# Mutating an antibody Fv against a Xanthomonas AlpA protein

The target was an AlpA family phage regulatory protein from Xanthomonas, possibly just one domain of it. The site spanned helical surfaces and their neighbouring loops.

Target sequence: MTNNDPRASRLINSEATACLVGVALNTLAALVREGDFPAPIRLGPRATFYDRDAVRAWLDYQRDARGTVRRSPGRRSAA

Starting Fv: VH: EVQLVESGGGLVQPGGSLRLSCAASEFTISLFDMSWVRQAPGKGLEWVSVILVLGIILYADSVKGRFTISRDSSKNTLYLQMNSLRAEDTAVYYCARERTPYGFRYWGQGTLVTVSS VL: DIQMTQPPSPLFASVGDRVTITCRASQSIKNNLAWYQQKPGKAPKLLIYKASTLYSGVPSRFSGSGSETEFTLTISSLQPDDFATYYCQQGGRFPLTFGQGTKVEIK

Predicted structure:
């Protein structure tokens, strides 16, 4: 439960990210490369992760965009 | 450079239909939120519709039920099917790429739709 | 829906003037406000986003300020190229909405 490394508790890998967003891995890669998707966090060779809260904020905009929720990534990323 | 080119505008009678196209270049249209924004002659800007990356579609109340936004990834083109057109739909129609949540960074040149008897 | 209100047009000014254009939101939009410049026959151009961030390539005489419900676009020293219509737009909630525009005209 308690975690003092904010990156360890919030990080998800590419497979988990694609699953959460609901797209194929190659579609996720295209969104990262070309689109406005949250930038990945690279922790080493072949160690690519995403901030779960940033991904959720992007996804919330995509799903709930009818104006009921204001998203603020800075407050949600209490690192 | 990113370009958006609208086409398909013209003169149509009330109750008629038109389909607008917006050809995108230098970016993949399905990877961005894409909107239509219109401007009646001598008037201000009005957001019309958006198709979001994950496929949610939203419309302004003024066009809901009459207009349909869509995209074709194979042609890298955004569409607006406009049915049951009214005089108040007369406007220049722009397609625009939204930089979520900030604003519209890229706009096409616009295409004029005139709805008149 | 969030209504965006700008003062009535036109706003008369001379080259060299400091020009301010205000925009009011009917409810808080935090800093989710953009400003656009439009000239006749042309598409709008983005000037400012997130209320105060200058878009790339926009001259530094343009600046934005404000938050929540009250916002201001400032042109520190009006140039001949700056006679145009200016729109504010909230980008935080759908439907996205624009102010009615403020035309800056020669005095």
């Amino acid at each position: 439960m308690t975690n003092n490394d904010p990156r360890a508790s919030r990080l998800i890998n590419s497979e988990a990210t694609a699953c959460l967003v609901g797209v194929a891995l190659n579609t996720l890669a295209a969104l990262v490369r070309e689109g406005d998707f949250p930038a990945p966090i690279r922790l080493g060779p072949r160690a690519t992760f995403y901030d779960r809260d940033a991904v959720r904020a992007w996804l919330d905009y995509q799903r709930d965009a009818r104006g009921t929720v204001r998203r603020s990534p800075g407050r949600r990323s209490a690192a | 450079e990113v370009q958006l080119v609208e086409s398909g505008g013209g003169l149509v009678q009330p109750g008629g239909s038109l389909r607008l196209s917006c050809a995108a270049s230098e970016f993949t249209i399905s990877l961005f939120d894409m909107s239509w924004v219109r401007q009646a002659p001598g008037k201000g800007l009005e957001w019309v519709s958006v198709i979001l990356v994950l496929g949610i579609i939203l419309y302004a109340d003024s066009v809901k039920g009459r207009f349909t936004i869509s995209r074709d990834s194979s042609k890298n083109t955004l569409y607006l099917q406009m049915n049951s057109l009214r005089a108040e739909d007369t406007a220049v129609y722009y397609c625009a790429r939204e930089r979520t949540p900030y604003g519209f960074r890229y706009w096409g040149q616009g295409t004029l739709v005139t709805v008149s008897s | 829906d969030i209504q965006m209100t700008q003062p009535p047009s036109p706003l008369f000014a001379s080259v060299g003037d400091r020009v301010t254009i205000t925009c009011r939101a009917s409810q808080s939009i935090k800093n989710n406000l953009a400003w656009y410049q439009q000239k006749p026959g042309k598409a709008p151009k983005l000037l400012i986003y997130k209320a105060s961030t200058l878009y790339s390539g926009v001259p530094s005489r343009f600046s934005g300020s404000g938050s929540e419900t009250e916002f201001t676009l400032t042109i520190s020293s009006l140039q001949p190229d700056d006679f145009a219509t200016y729109y504010c737009q909230q980008g935080g909630r759908f439907p996205l909405t624009f102010g009615q525009g403020t035309k800056v005209e020669i005095k």

All structures here were predicted, and every reported effect rests on a computed assessment of the interface, not on a measurement. Numbering runs sequentially along each chain rather than following an antibody scheme. Binder residues are labelled VH or VL, and all others belong to the target.

Initially, VH CDR-H1 lay against the stretch from Ala30 to Asp36, while CDR-H2 met the helix carrying Trp58 and Gln62. Each step mutated the best design so far, called the parent.

Step 1. VL G91V added a side chain in CDR-L3, where the glycine had no steady target contact. Predicted binding was about the same, so the glycine stayed. The valine's backbone hydrogen-bonded to Arg70, and VH Thr100 packed against that arginine, with no evident benefit.

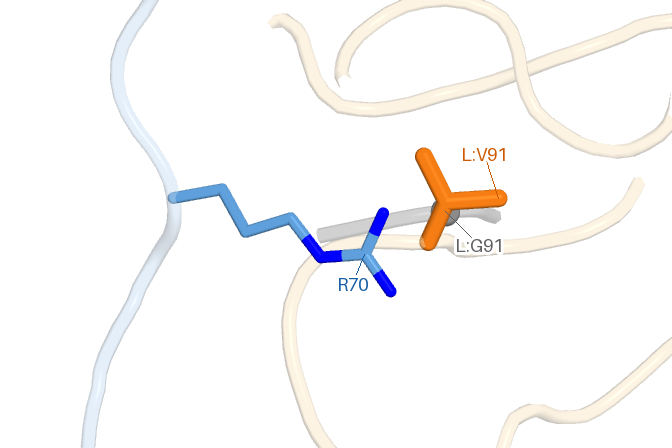
VL G91V beside Arg70, with the old side chain in gray, the new one in orange and target residues in blue. Only one of the repeated predictions is pictured each time, with dashes for its possible hydrogen bonds; the text follows the consensus of the predictions, so the two can differ.

Step 2. VH P101Y + VL N31D replaced residues in CDR-H3 and CDR-L1, neither of which consistently touched the target. The variant was a better predicted binder and became the parent. VH Tyr101 packed against Tyr61, Val69 and Arg70, the VH Thr100 backbone hydrogen-bonded to Asp36, and VL Asp31 made no steady contact. The ring's added surface was a plausible cause, though neither mutation was tested alone.

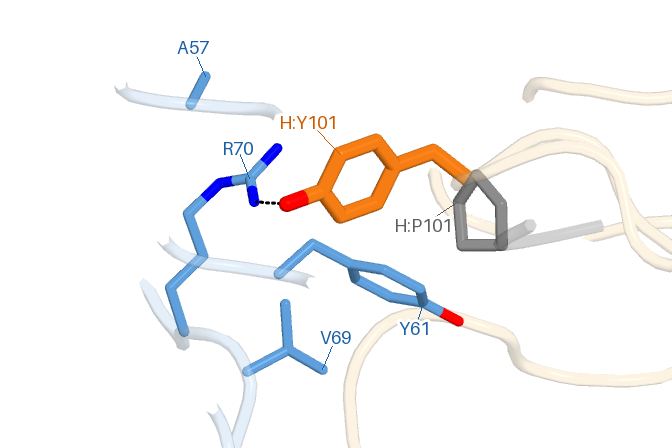
VH P101Y with Ala57, Tyr61, Val69 and Arg70.

Step 3. VH L31F + VL R93K changed a CDR-H1 leucine resting on Ala30, Leu31 and Glu34, and a CDR-L3 arginine that brushed Gly67 to Val69. Predicted binding was weaker, and both were dropped. VH Phe31 packed only on Ala30, while VL Lys93 stayed peripheral. The flat ring may have fitted less well than leucine, but the lysine could also have contributed.

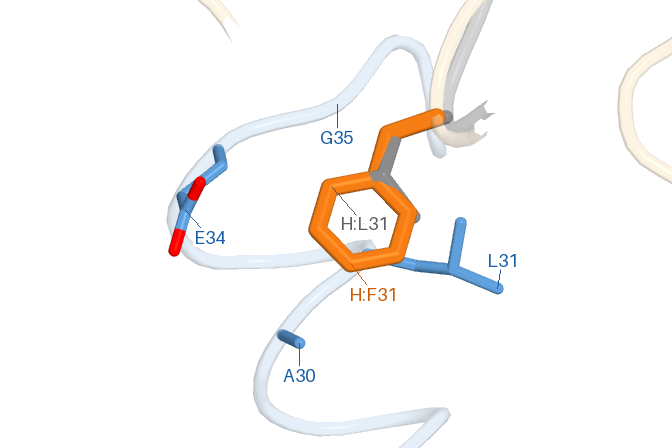
VH L31F with Ala30, Leu31, Glu34 and Gly35.

Step 4. VH L52F put an aromatic ring in place of a CDR-H2 leucine that packed on Gln62. The result was a far poorer predicted binder and was discarded. It could not be placed reliably on the target, leaving no contacts to explain the loss.

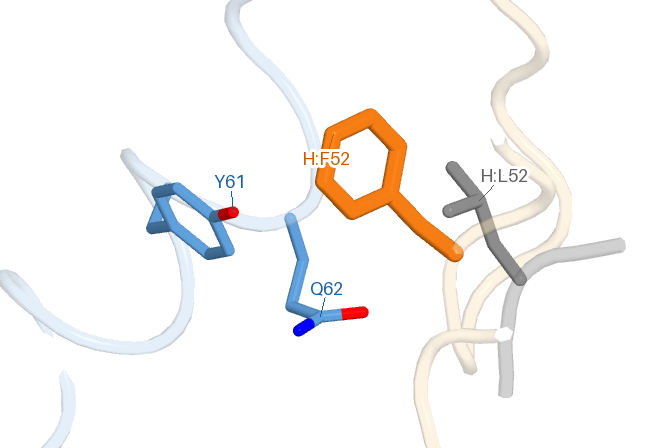
VH L52F near Tyr61 and Gln62.

Step 5. VL G92S altered a CDR-L3 glycine that grazed Val69 and Arg70. Predicted binding hardly moved, and the parent stood. The serine only skimmed Thr68 to Arg70, apparently adding little.

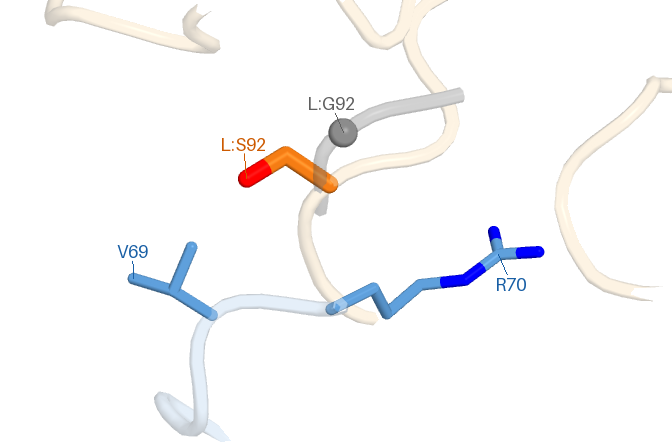
VL G92S beside Val69 and Arg70.

Step 6. VH L54D + VH I56T made CDR-H2 more polar. The leucine had packed on Val21, Trp58 and Gln62, with a backbone hydrogen bond to Gln62, while the isoleucine lightly touched Gln62 and Arg63. Predicted binding was much weaker, so neither was kept. No dependable pose emerged. Putting a charge against Val21 and Trp58 was probably costly, although the threonine's share was unknown.

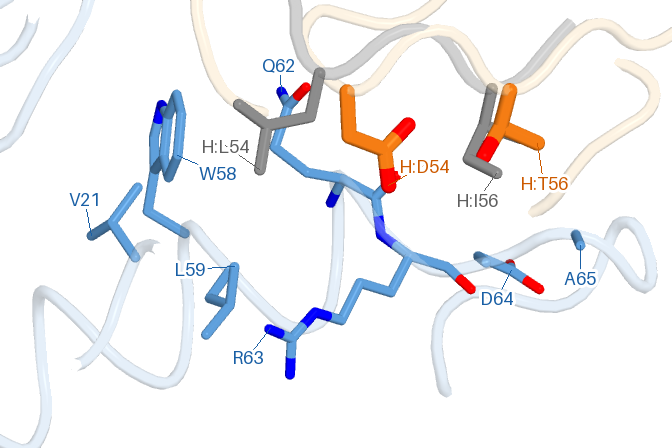
VH L54D + VH I56T laid onto the parent's pose, near Val21, Trp58, Gln62 and Arg63.

Step 7. VH L52Y + VH E98M replaced the leucine on Gln62 and a CDR-H3 glutamate hydrogen-bonded to Tyr61. This made a poorer predicted binder, which was set aside. VH Tyr52 packed on Tyr61 and Gln62, but VH Met98 only grazed Asp36, and VL Phe94 lost its packing on Tyr61. The missing glutamate hydrogen bond was one possible cause.

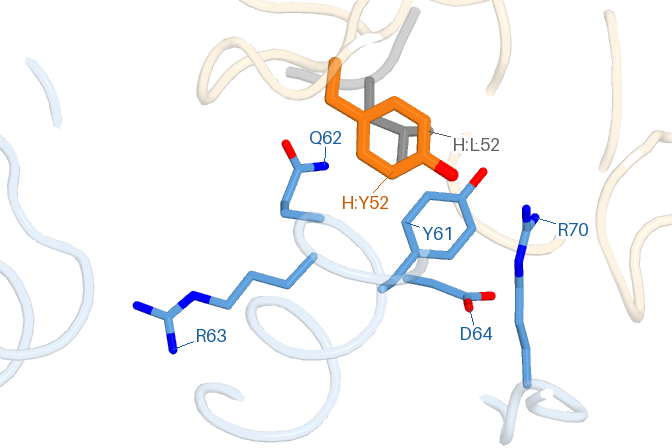
VH L52Y with Tyr61, Gln62, Asp64 and Arg70.

Step 8. VH I56N exchanged the isoleucine at the edge of Gln62 and Arg63 for an amide. Predicted binding was stronger, and the mutation joined the parent. The asparagine hydrogen-bonded to the backbone of both residues, probably satisfying polar groups that a hydrocarbon side chain could not.

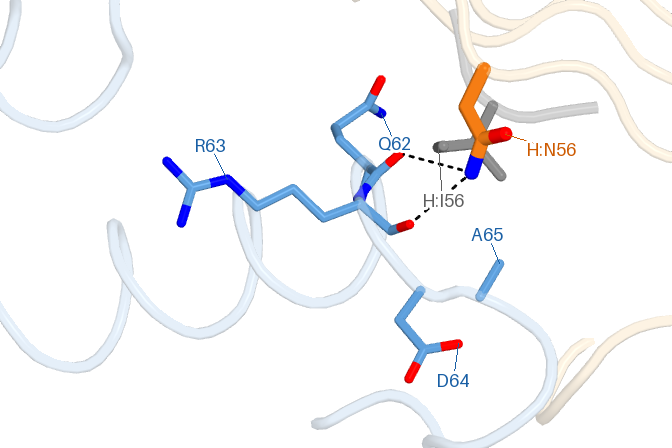
VH I56N with Gln62, Arg63, Asp64 and Ala65.

Step 9. VH R99Y removed a CDR-H3 arginine that packed against Asp36 and formed a salt bridge with it. The mutant was a poorer predicted binder, so the arginine stayed. The tyrosine hydrogen-bonded to the Arg76 backbone instead, which apparently did not make up for the lost charge pair.

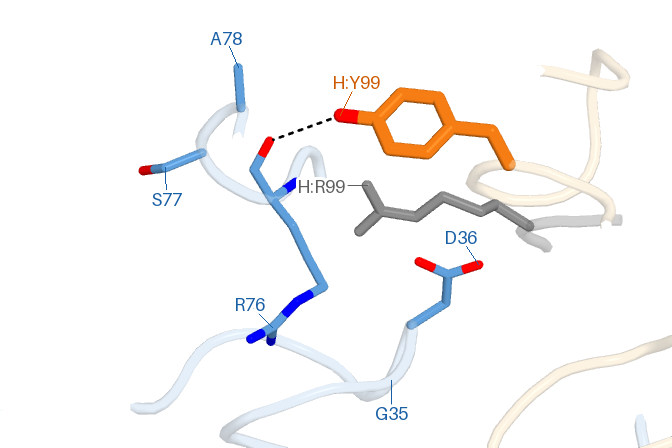
VH R99Y with Gly35, Asp36 and Arg76.

Step 10. VH L52N + VH L54M replaced the CDR-H2 leucines that together covered Val21, Trp58, Tyr61 and Gln62. Far weaker predicted binding followed, and the parent was retained. VH Asn52 hydrogen-bonded to Gln62 but left Tyr61, while VH Met54 lost Val21 and the backbone bond to Gln62. The pose also shifted. New polar contacts seemingly could not offset the lost packing, though neither mutation could be singled out.

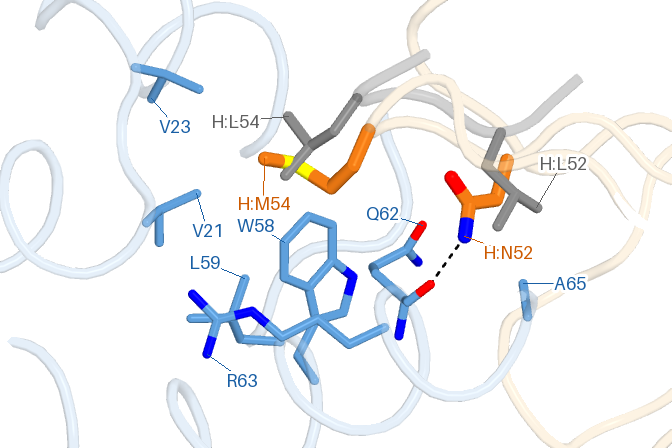
VH L52N + VH L54M with Val21, Trp58 and Gln62.

Step 11. VL S28M + VL G92D changed a CDR-L1 serine that brushed Val69 and a glycine bonded backbone to backbone with Arg70. Predicted binding was essentially level, and neither was adopted. VL Asp92 formed a salt bridge with Arg70, and the VL Met28 backbone hydrogen-bonded to it. However, VH Tyr101 and VL Gly91 lost their contacts with that arginine, so gains and losses may have cancelled.

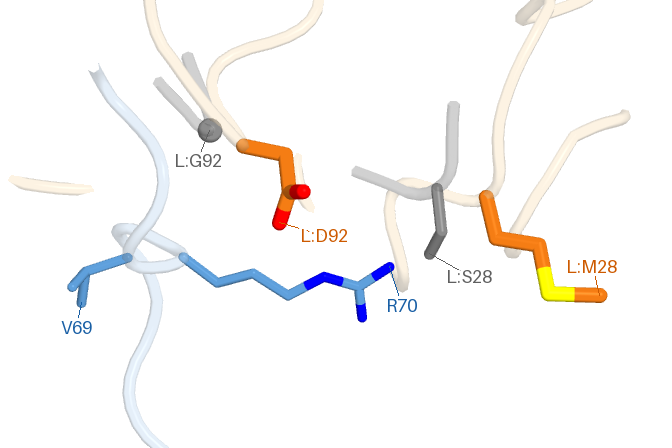
VL S28M + VL G92D beside Val69 and Arg70.

Step 12. VH N56V swapped out the asparagine bonded to the backbone of Gln62 and Arg63. Predicted binding came out weaker, and the asparagine remained. Valine merely brushed Gln62, much as isoleucine had, supporting the idea that this position benefited from side-chain hydrogen bonds.

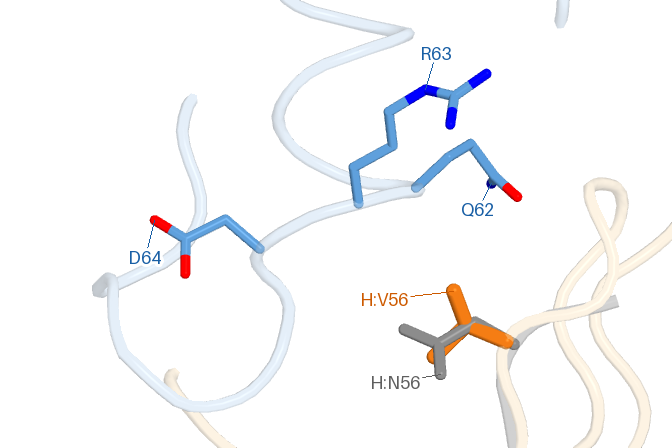
VH N56V with Gln62, Arg63 and Asp64.

Step 13. VH L54Y enlarged the leucine nestled against Val21, Trp58 and Gln62. It gave a much poorer predicted binder, with no trustworthy pose, and was dropped. Alongside the aspartate and methionine variants, this suggested a spot sensitive to shape as well as polarity.

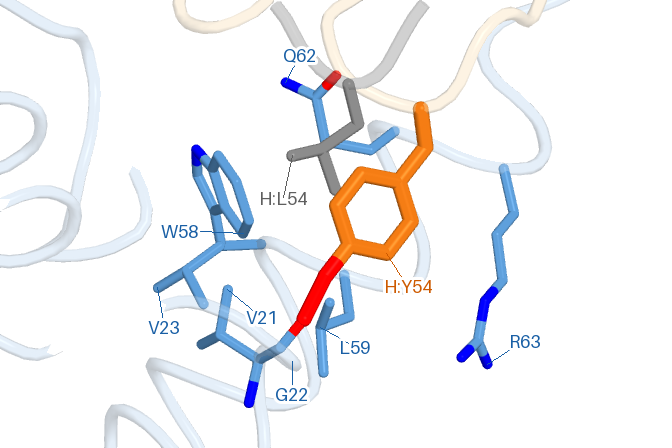
VH L54Y near Val21, Trp58 and Gln62.

Step 14. VH L52Y, now alone, replaced the leucine packed on Tyr61 and Gln62. Predicted binding was comparable, so the leucine stayed. The tyrosine kept those contacts and hydrogen-bonded to Asp64, while VL Phe94 lost Tyr61. Bulk alone therefore seemed not to explain step 4, and VH E98M became the likelier culprit in step 7, although the parent had since changed.

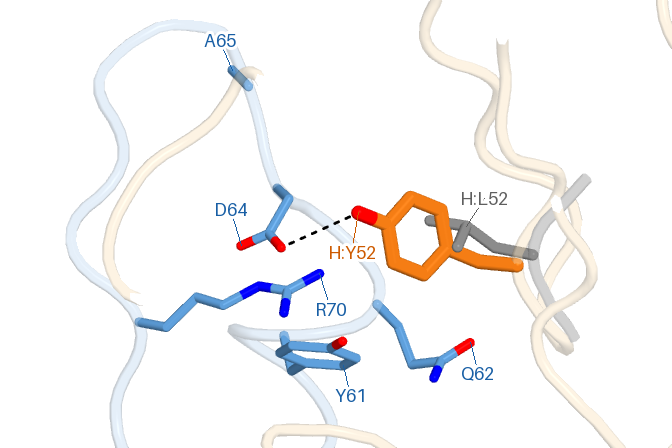
VH L52Y with Tyr61, Gln62, Asp64 and Ala65.

Step 15. VL G91V was tried again, on a parent whose glycine now made a backbone hydrogen bond to Arg70. It yielded a better predicted binder and was carried forward. The valine only grazed Tyr61, but the pose shifted: VH Asn56 bonded to the Asp64 backbone, VH Leu58 packed on Gly67, and VH Tyr101 left Arg70, Ser72 and Pro73. The benefit was probably indirect and, given step 1, dependent on the mutations acquired in between.

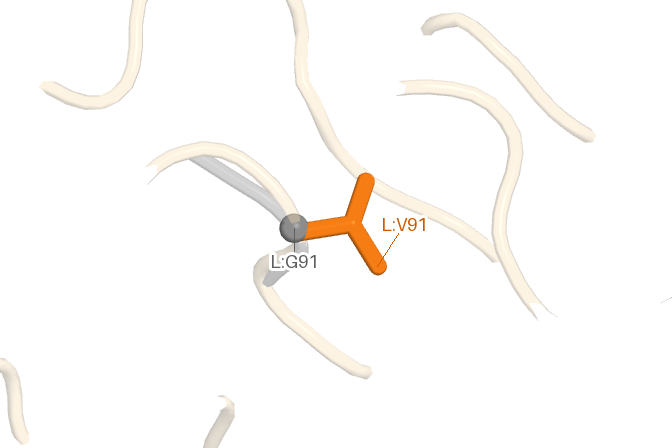
VL G91V with the old binder laid onto the new pose and no target residue close enough to draw.

Step 16. VH F32Y added a hydroxyl to the CDR-H1 ring lying on Glu34, Gly35 and Asp36. Predicted binding was weaker, and the phenylalanine was kept. The tyrosine hydrogen-bonded to the Glu34 backbone but lost Gly35. The pose moved, separating VH Leu52 from Tyr61 and VL Asp1 from Arg66, which may have outweighed the new bond.

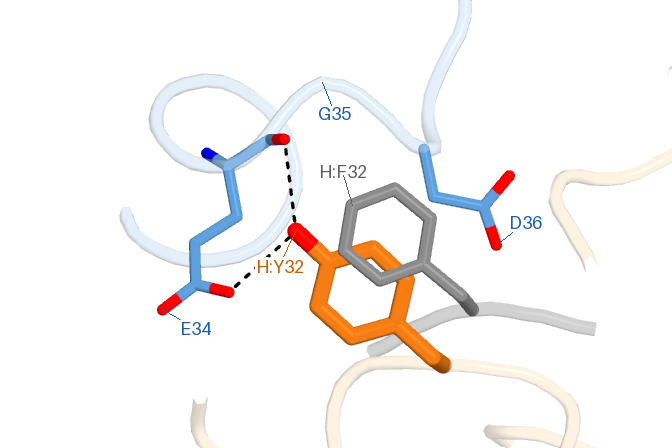
VH F32Y with Glu34, Gly35 and Asp36.

Step 17. VH R99K + VL K30R made charge-preserving swaps at an arginine now only skimming Asp36 and Phe37, and a CDR-L1 lysine without steady contact. Neither stronger nor weaker in predicted binding, the variant did not replace the parent. VH Lys99 formed a salt bridge with Asp36 and VL Arg30 found no lasting partner, while a shifted pose cost contacts with Asp64, Arg66 and Gly67. Unlike tyrosine, lysine kept the charge that seemed useful here.

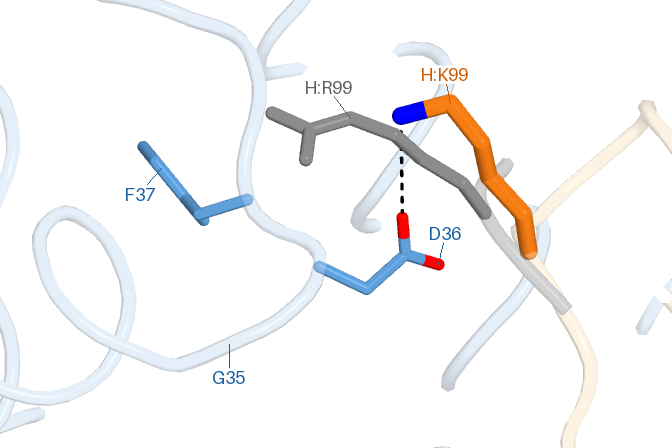
VH R99K with Gly35, Asp36 and Phe37.

Step 18. VL F94Y modified a CDR-L3 phenylalanine that packed on Tyr61 and Asp64 and bonded to Arg66 through its backbone. A poorer predicted binder resulted, and it was not kept. The tyrosine hydrogen-bonded to Tyr61 but lost Asp64 and Arg66. The hydroxyl may have forced the accompanying pose shift, which also took VH Leu52 off Tyr61.

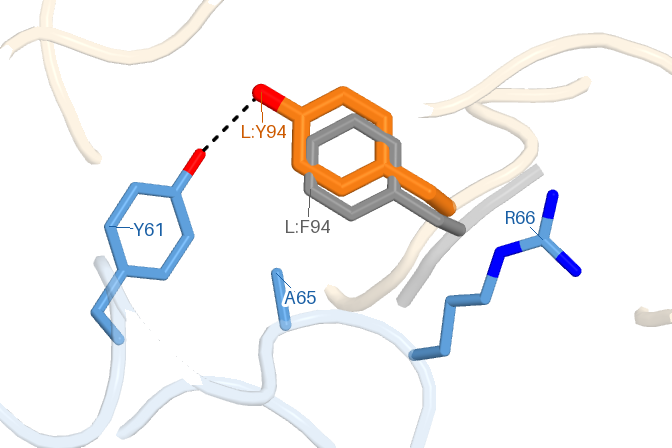
VL F94Y near Tyr61, Ala65 and Arg66, with the old binder laid onto the new pose.

The best design came from step 15, combining VH I56N + VH P101Y + VL N31D + VL G91V. It was a far better predicted binder than the start, with a confidently modelled interface.

Final Fv: VH: EVQLVESGGGLVQPGGSLRLSCAASEFTISLFDMSWVRQAPGKGLEWVSVILVLGNILYADSVKGRFTISRDSSKNTLYLQMNSLRAEDTAVYYCARERTYYGFRYWGQGTLVTVSS VL: DIQMTQPPSPLFASVGDRVTITCRASQSIKDNLAWYQQKPGKAPKLLIYKASTLYSGVPSRFSGSGSETEFTLTISSLQPDDFATYYCQQVGRFPLTFGQGTKVEIK

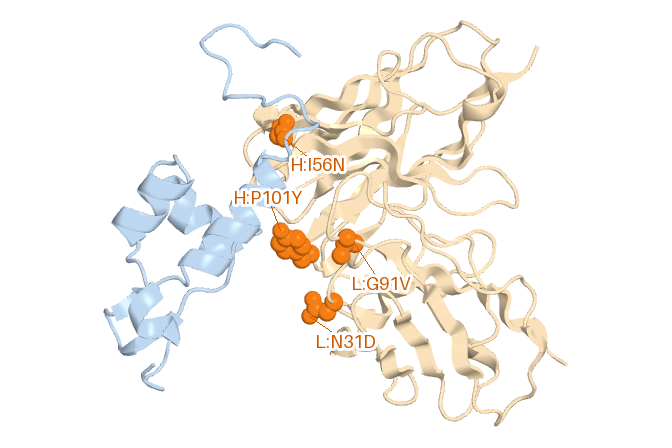
The final complex, with the target in pale blue, the binder in pale orange and side chains that differ from the start as orange spheres.

The predictions favor a binder that packs closely around the target's Trp58, Tyr61 and Gln62. That means leucine at VH 54 against Val21 and Trp58, and leucine at VH 52, where tyrosine was tolerated. Around Tyr61, they favor phenylalanine at VL 94 and hydrogen-bonding glutamate at VH 98, with tyrosine at VH 101 also covering Ala57, although the last two were never changed in isolation.

At the edges, they favor asparagine at VH 56 to bond with the target backbone from Gln62 into the following loop, leucine and phenylalanine at VH 31 and 32 along Ala30 to Asp36, and probably a positive charge at VH 99 near Asp36. Valine at VL 91 helped only once other mutations were present.

They argue against replacing VH Leu54, putting phenylalanine at VH 52, returning VH 56 to a hydrophobic residue, or adding hydroxyls to VH Phe32 and VL Phe94. A new hydrogen bond or salt bridge that displaced existing packing often brought no gain in predicted binding.